The target is an ImmA/IrrE family metallo-endopeptidase from a Chloroflexota bacterium.

Target sequence: MLHGRARAIEVWRSHHLSIPVDLQRLVSDLELEIVLFPFKGRVNEMIVGETIGLRPGLPRPWFRWFVAHAVGHYVMHVGSTFELEPWQWVNRARDEWQAEEFAACLLGGPDGWSYSARRLGIPDEKYLLVQKLTGPGG

Starting binder: SPDEEENQAIIEEALASGGNVDVLMEALAKMVSRGQADAALEAIGRFLEQNPELAREVVDAVESTKNVKIKFAMLHFRSEQ

Folding the sequences together gives this model.
């Protein structure tokens, strides 16, 4: 159940992250690239290979959240697609939940529950999730 | 607008090509370079509607291109299907 949390802890430790998480350095360490693409509807981010596509104009906390979410897919879901071609959509509920857990634990770190959403640089809407996943009972 | 008229002409040229995937890929490259995701999605949809037998060839072309914005357009199109 907490696969996303476990992977986020591994990335946090191995890349020596701290609050607020330096996503630019993490993205560089992983050799990922961020590009803007004018997605429509509800789509704010996608990842293809080592390239993260983000909708322009996102508020900074949401930019940070979607980058962390895309990193989660990169570290956990590479090679998890069907036998079909590599660009095929992998948009399963389990994979999305794991990426949400990853983003929360990556941006919150080991003690994220003790910081404000502003200090973490996350959307207010995600604060309860970060508190639940990074709390002492976590 | 002038961009919408140009995009429509580009789409019609691709469709008039008799199912030429290279023409579609050139059209998609122009549209995504201009940030015109709506036009790119429409072009993909209309091309495949008129040429359903070429779906594999379109997929192969999108996979082989280095233009990641075309890949984003195709994945976005599929996510709305």
């Amino acid at each position: 159940m907490l696969h996303g949390r476990a992977r986020a802890i591994e990335v946090w430790r191995s890349h020596h992250l701290s609050i607020p998480v330096d996503l630019q350095r993490l993205v560089s360490d992983l050799e990922l690239e961020i590009v803007l693409f004018p997605f429509k509807g509800r789509v704010n981010e996608m990842i293809v290979g080592e390239t993260i596509g983000l909708r322009p104009g996102l508020p900074r906390p949401w930019f940070r959240w979607f980058v962390a979410h895309a990193v989660g897919h990169y570290v956990m879901h590479v090679g998890s697609t069907f036998e079909l071609e590599p660009w095929q959509w992998v948009n399963r509920a389990r994979d999305e939940w794991q990426a949400e857990e990853f983003a929360a634990c990556l941006l919150g770190g080991p003690d994220g529950w003790s910081y404000s959403a502003r200090r973490l640089g996350i959307p207010d809407e995600k604060y309860l999730l970060v508190q639940k996943l990074t709390g002492p009972g976590g | 607008s002038p961009d919408e008229e140009e995009n429509q002409a580009i789409i019609e040229e691709a469709l008039a090509s008799g199912g030429n995937v290279d023409v579609l890929m050139e059209a998609l490259a122009k549209m995504v370079s201009r940030g015109q995701a709506d036009a790119a999605l429409e072009a993909i949809g209309r091309f495949l509607e008129q040429n359903p037998e070429l779906a594999r060839e379109v997929v192969d072309a999108v996979e082989s291109t280095k233009n990641v914005k075309i890949k984003f357009a195709m994945l976005h199109f599929r996510s709305e299907q």

All structures and changes in binding described here are computed predictions, not laboratory measurements.

## Trial 1: D38→E + R78→P

This pair is predicted to weaken binding sharply. In the starting design, our first baseline, binder D38 forms a salt bridge with target K40, and R78 rests against target W89. The variant cannot be placed reliably. Glutamate keeps the charge, while proline may disrupt the binder's fifth helix, but their effects are not separated.

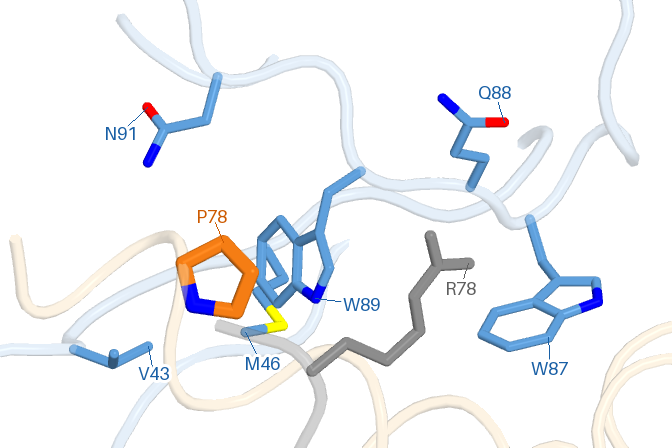
R78→P overlaid on the earlier pose near target W87 and W89, with the old side chain gray, the new one orange and target residues blue. Dashes in these pictures mark polar contacts in a single prediction; only those that persist from model to model count as bonds in the text.

## Trial 2: M74→R + H76→N

Together these are expected to reduce affinity greatly. Binder M74 has no stable contact, whereas H76 lies against target F39, K40 and V43 and hydrogen-bonds to the K40 backbone. With no trustworthy pose for the variant, neither replacement can be singled out.

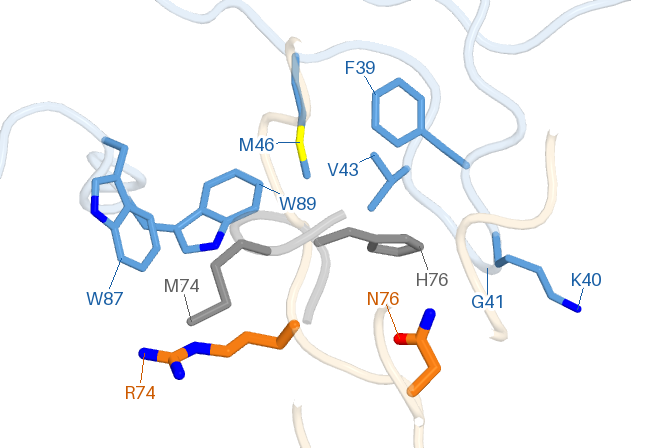
M74→R + H76→N overlaid on the earlier pose near target F39, K40 and W89.

## Trial 3: E80→M

The replacement is predicted to be neutral. Neither side chain holds a steady contact with the target, which may be why removing the charge matters little here. The baseline stays.

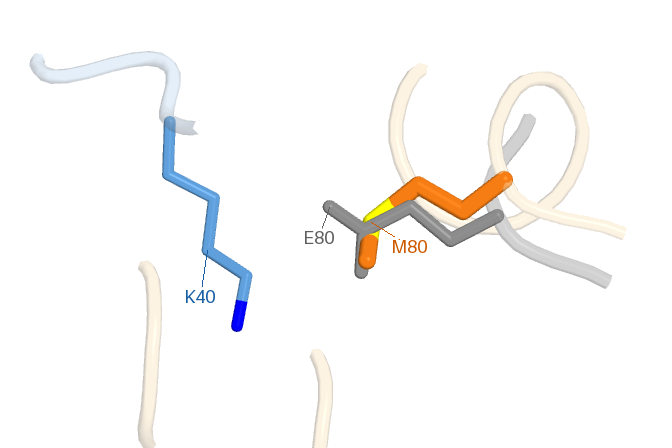
E80→M with target K40.

## Trial 4: M74→Y + R78→V

A large gain in affinity is expected, and the pair becomes the baseline. Y74 grazes target F82, where methionine made no lasting contact, while V78 gives up the contact with target W89. An aromatic ring is a plausible partner for F82, but so light a touch hardly explains the gain, and either replacement could be responsible.

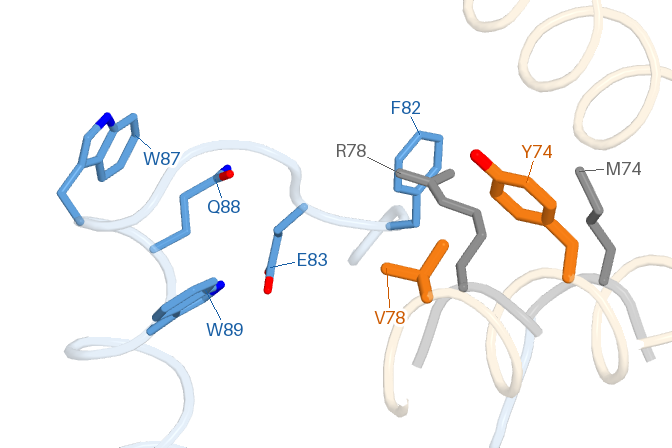
M74→Y + R78→V with target F82 and W89.

## Trial 5: K71→S + Y74→F

These replacements are predicted to weaken binding. S71 still meets target V48, as lysine did, and F74 sits more fully against target F82. The contacts do not explain the loss, though lysine's long chain or tyrosine's hydroxyl may matter.

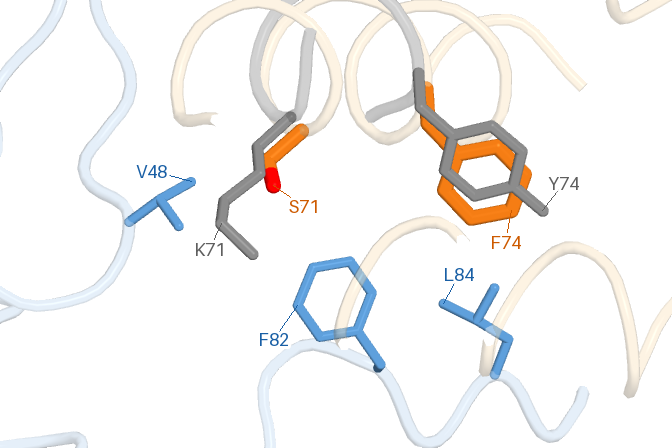
K71→S + Y74→F with target V48, F82 and L84.

## Trial 6: E63→L + F72→L

The combination is predicted to be strongly deleterious. Binder F72 nestles among target V35, F37, F39, M46, V48, T51 and G53, a largely hydrophobic patch on the strands and an adjoining loop. Leucine retains only F37, V48 and G53. L63 newly brushes target F82, and binder L75 shifts from F82 to W89. Poorer filling of the patch is the likely cause, although it is not isolated.

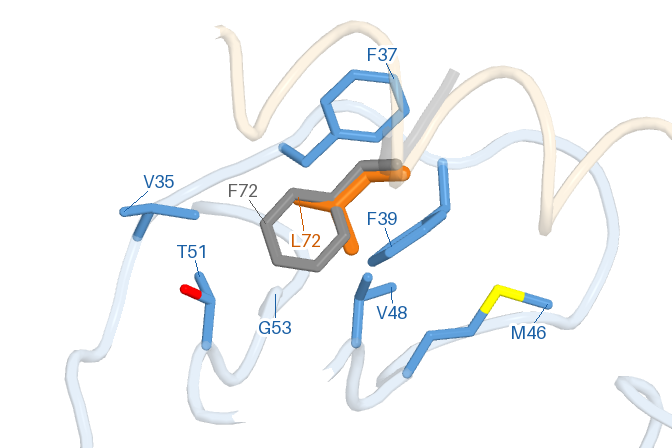
F72→L with target F37, F39, M46 and V48.

## Trial 7: K71→R + F72→I

Affinity is expected to fall steeply with this pair. R71 keeps target V48 and adds F82, but I72 reaches only target F37 and F39. Binder L41, A73 and L75 pick up contacts, while D38 no longer rests against target K40. These gains apparently cannot make up for what is lost.

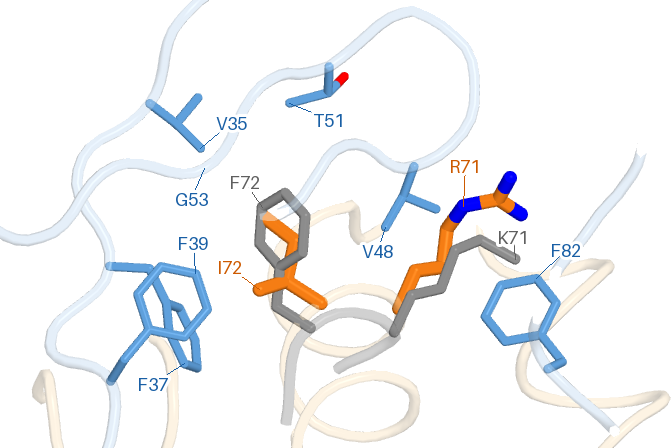
K71→R + F72→I with target F37, F39, V48 and F82.

## Trial 8: A73→E + Y74→K

The pair is predicted to weaken binding severely. In the baseline, A73 skims target F37 and Y74 skims target F82. Placing charges beside these nonpolar rings may be costly, but the variant's pose is too uncertain to tell.

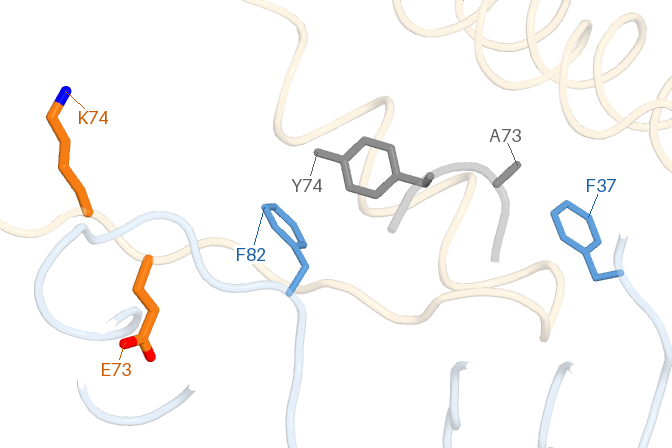
A73→E + Y74→K overlaid on the earlier pose near target F37 and F82.

## Trial 9: F72→I

Alone, this replacement is expected to reduce affinity. Isoleucine again keeps only target F37 and F39, and new contacts from binder L41, A73 and L75 do not compensate. Hydrophobicity seems insufficient without the reach of a broad ring. The loss is smaller than in trial 7, suggesting that K71→R added harm there.

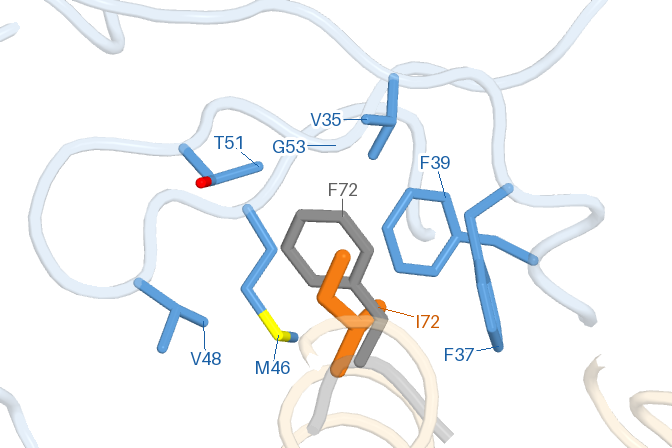
F72→I with target F37, F39, M46 and V48.

## Trial 10: V68→T

This change is predicted to be deleterious. Both side chains lie against target T51, so the contacts give no explanation. Threonine has nearly valine's shape but trades a methyl for a hydroxyl, suggesting that the site prefers a nonpolar group.

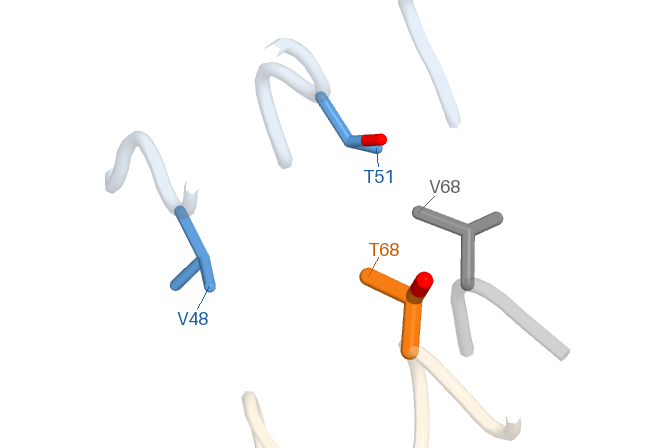
V68→T with target V48 and T51.

## Trial 11: A37→G + Y74→D

Together these are expected to reduce affinity markedly, and no dependable pose emerges. Binder A37, in the third helix, sits against target F37 and P38. Glycine removes that methyl and can loosen a helix, while aspartate replaces the ring near target F82 with a charge. Either could be at fault.

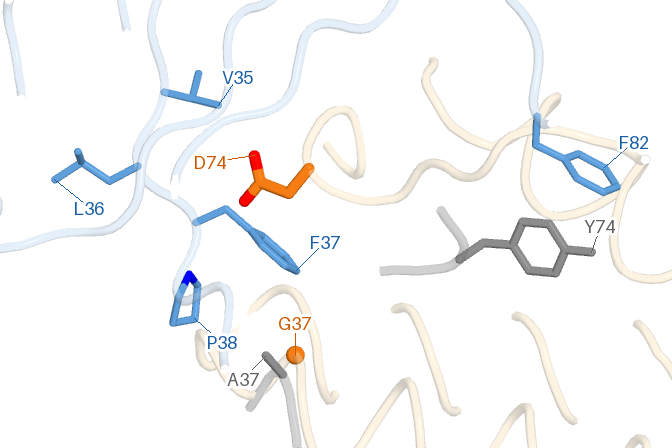
A37→G + Y74→D overlaid on the earlier pose near target F37, P38 and F82.

## Trial 12: D38→A + Y74→S

The result is predicted to be highly deleterious, with the binder's placement unresolved. Alanine cannot form the salt bridge to target K40, and serine offers little surface to target F82. Charged or small polar residues at position 74 have all fared badly, but always alongside another replacement.

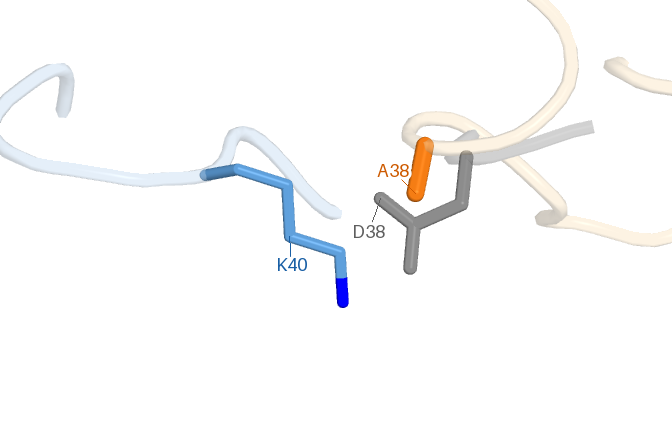
D38→A with target K40.

## Trial 13: L41→R

This replacement is predicted to strengthen binding and joins the baseline. Leucine, in the third helix, made no steady contact, whereas arginine just reaches target K40. Both carry positive charge, so any benefit may come from arginine's length and its ability to donate hydrogen bonds. The faint contact does not settle this.

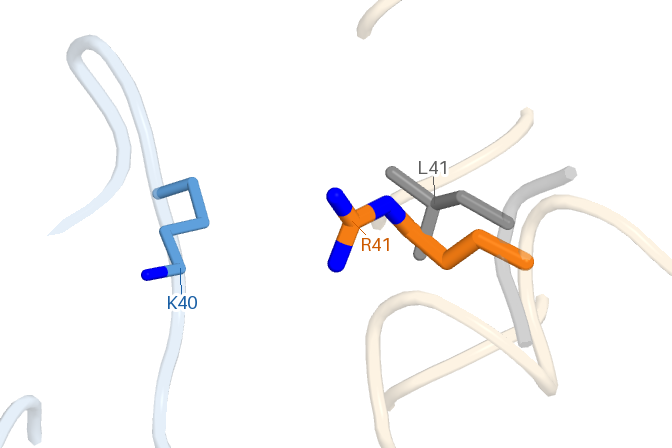
L41→R with target K40.

## Trial 14: H76→N + E80→M

The pair is expected to enhance affinity and is carried forward. N76 gives up histidine's packing against target K40 and V43 but keeps F39 and the hydrogen bond to the K40 backbone. M80 now lies against K40, as does binder R41, which also hydrogen-bonds to the target P38 backbone.

E80→M was neutral on an earlier baseline, so the smaller asparagine may let its neighbours close around this loop. H76→N is evidently tolerated here, which casts suspicion on M74→R in trial 2, although the backgrounds differ.

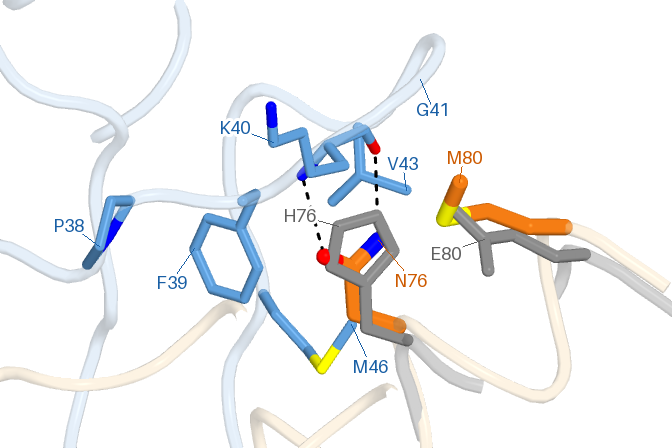
H76→N + E80→M with target P38, F39 and K40.

## Trial 15: N76→Y

Tyrosine is predicted to weaken binding substantially. It keeps target F39 and the backbone hydrogen bond, and regains packing with target K40 and V43. However, binder R41 and M80 both lose K40, and R41 loses its bond to target P38. The bulky ring probably crowds out its neighbours.

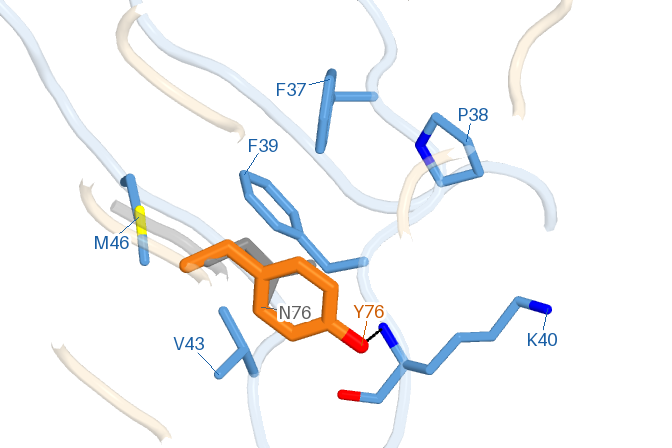
N76→Y with target P38, F39, K40 and V43.

## Trial 16: V59→S

Affinity is expected to stay about the same, and the baseline is kept. In the fourth helix, valine and serine alike only brush target F82, suggesting a peripheral position.

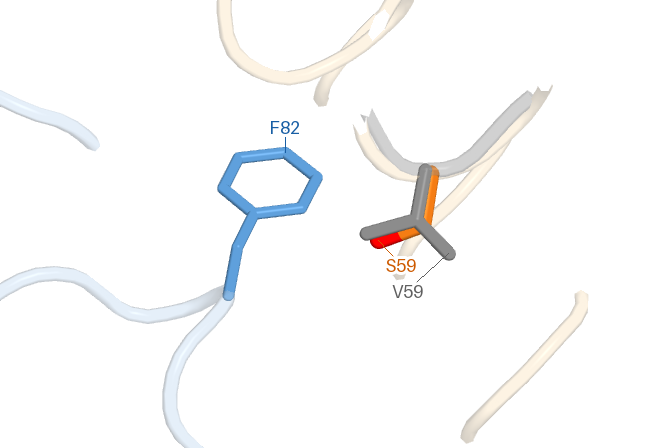
V59→S with target F82.

## What this target wants from a binder

The best design comes from trial 14 and carries L41→R + M74→Y + H76→N + R78→V + E80→M. It is predicted to bind far more strongly than the start, with a confidently modelled interface.

Final binder: SPDEEENQAIIEEALASGGNVDVLMEALAKMVSRGQADAAREAIGRFLEQNPELAREVVDAVESTKNVKIKFAYLNFVSMQ

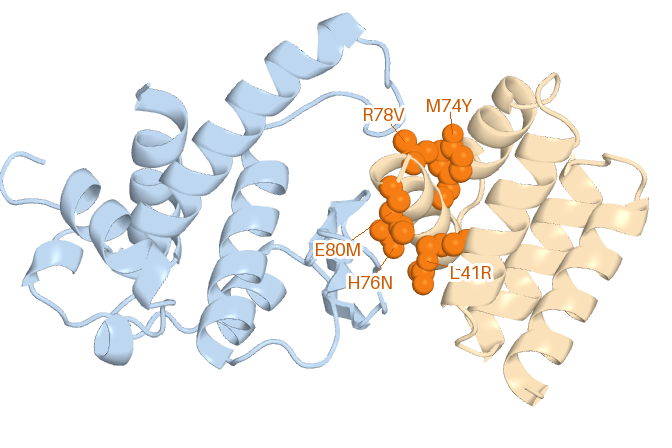
The final complex, with the target pale blue, the binder pale orange and side chains that differ from the start as orange spheres.

The predictions favor phenylalanine at binder position 72, spanning the hydrophobic patch around target F37, F39, M46 and V48. Beside it, nonpolar V68 meets target T51, and A37 fits against target F37 and P38. Target F82 is surrounded by binder V62, E63, K71, Y74 and L75. Tyrosine is the best-supported choice at 74, though it was introduced together with V78.

At the target's P38 to K40 loop, the predictions favor a shared grip: a salt bridge from D38, backbone hydrogen bonds from R41 and a compact N76, and nonpolar contact from M80.

They disfavor smaller aliphatic residues at 72, a hydroxyl at 68 and a bulky tyrosine at 76. On weaker evidence from paired replacements, they also argue against charged or small polar residues at 74, changes to D38 or K71, and proline or glycine in the contacting helices.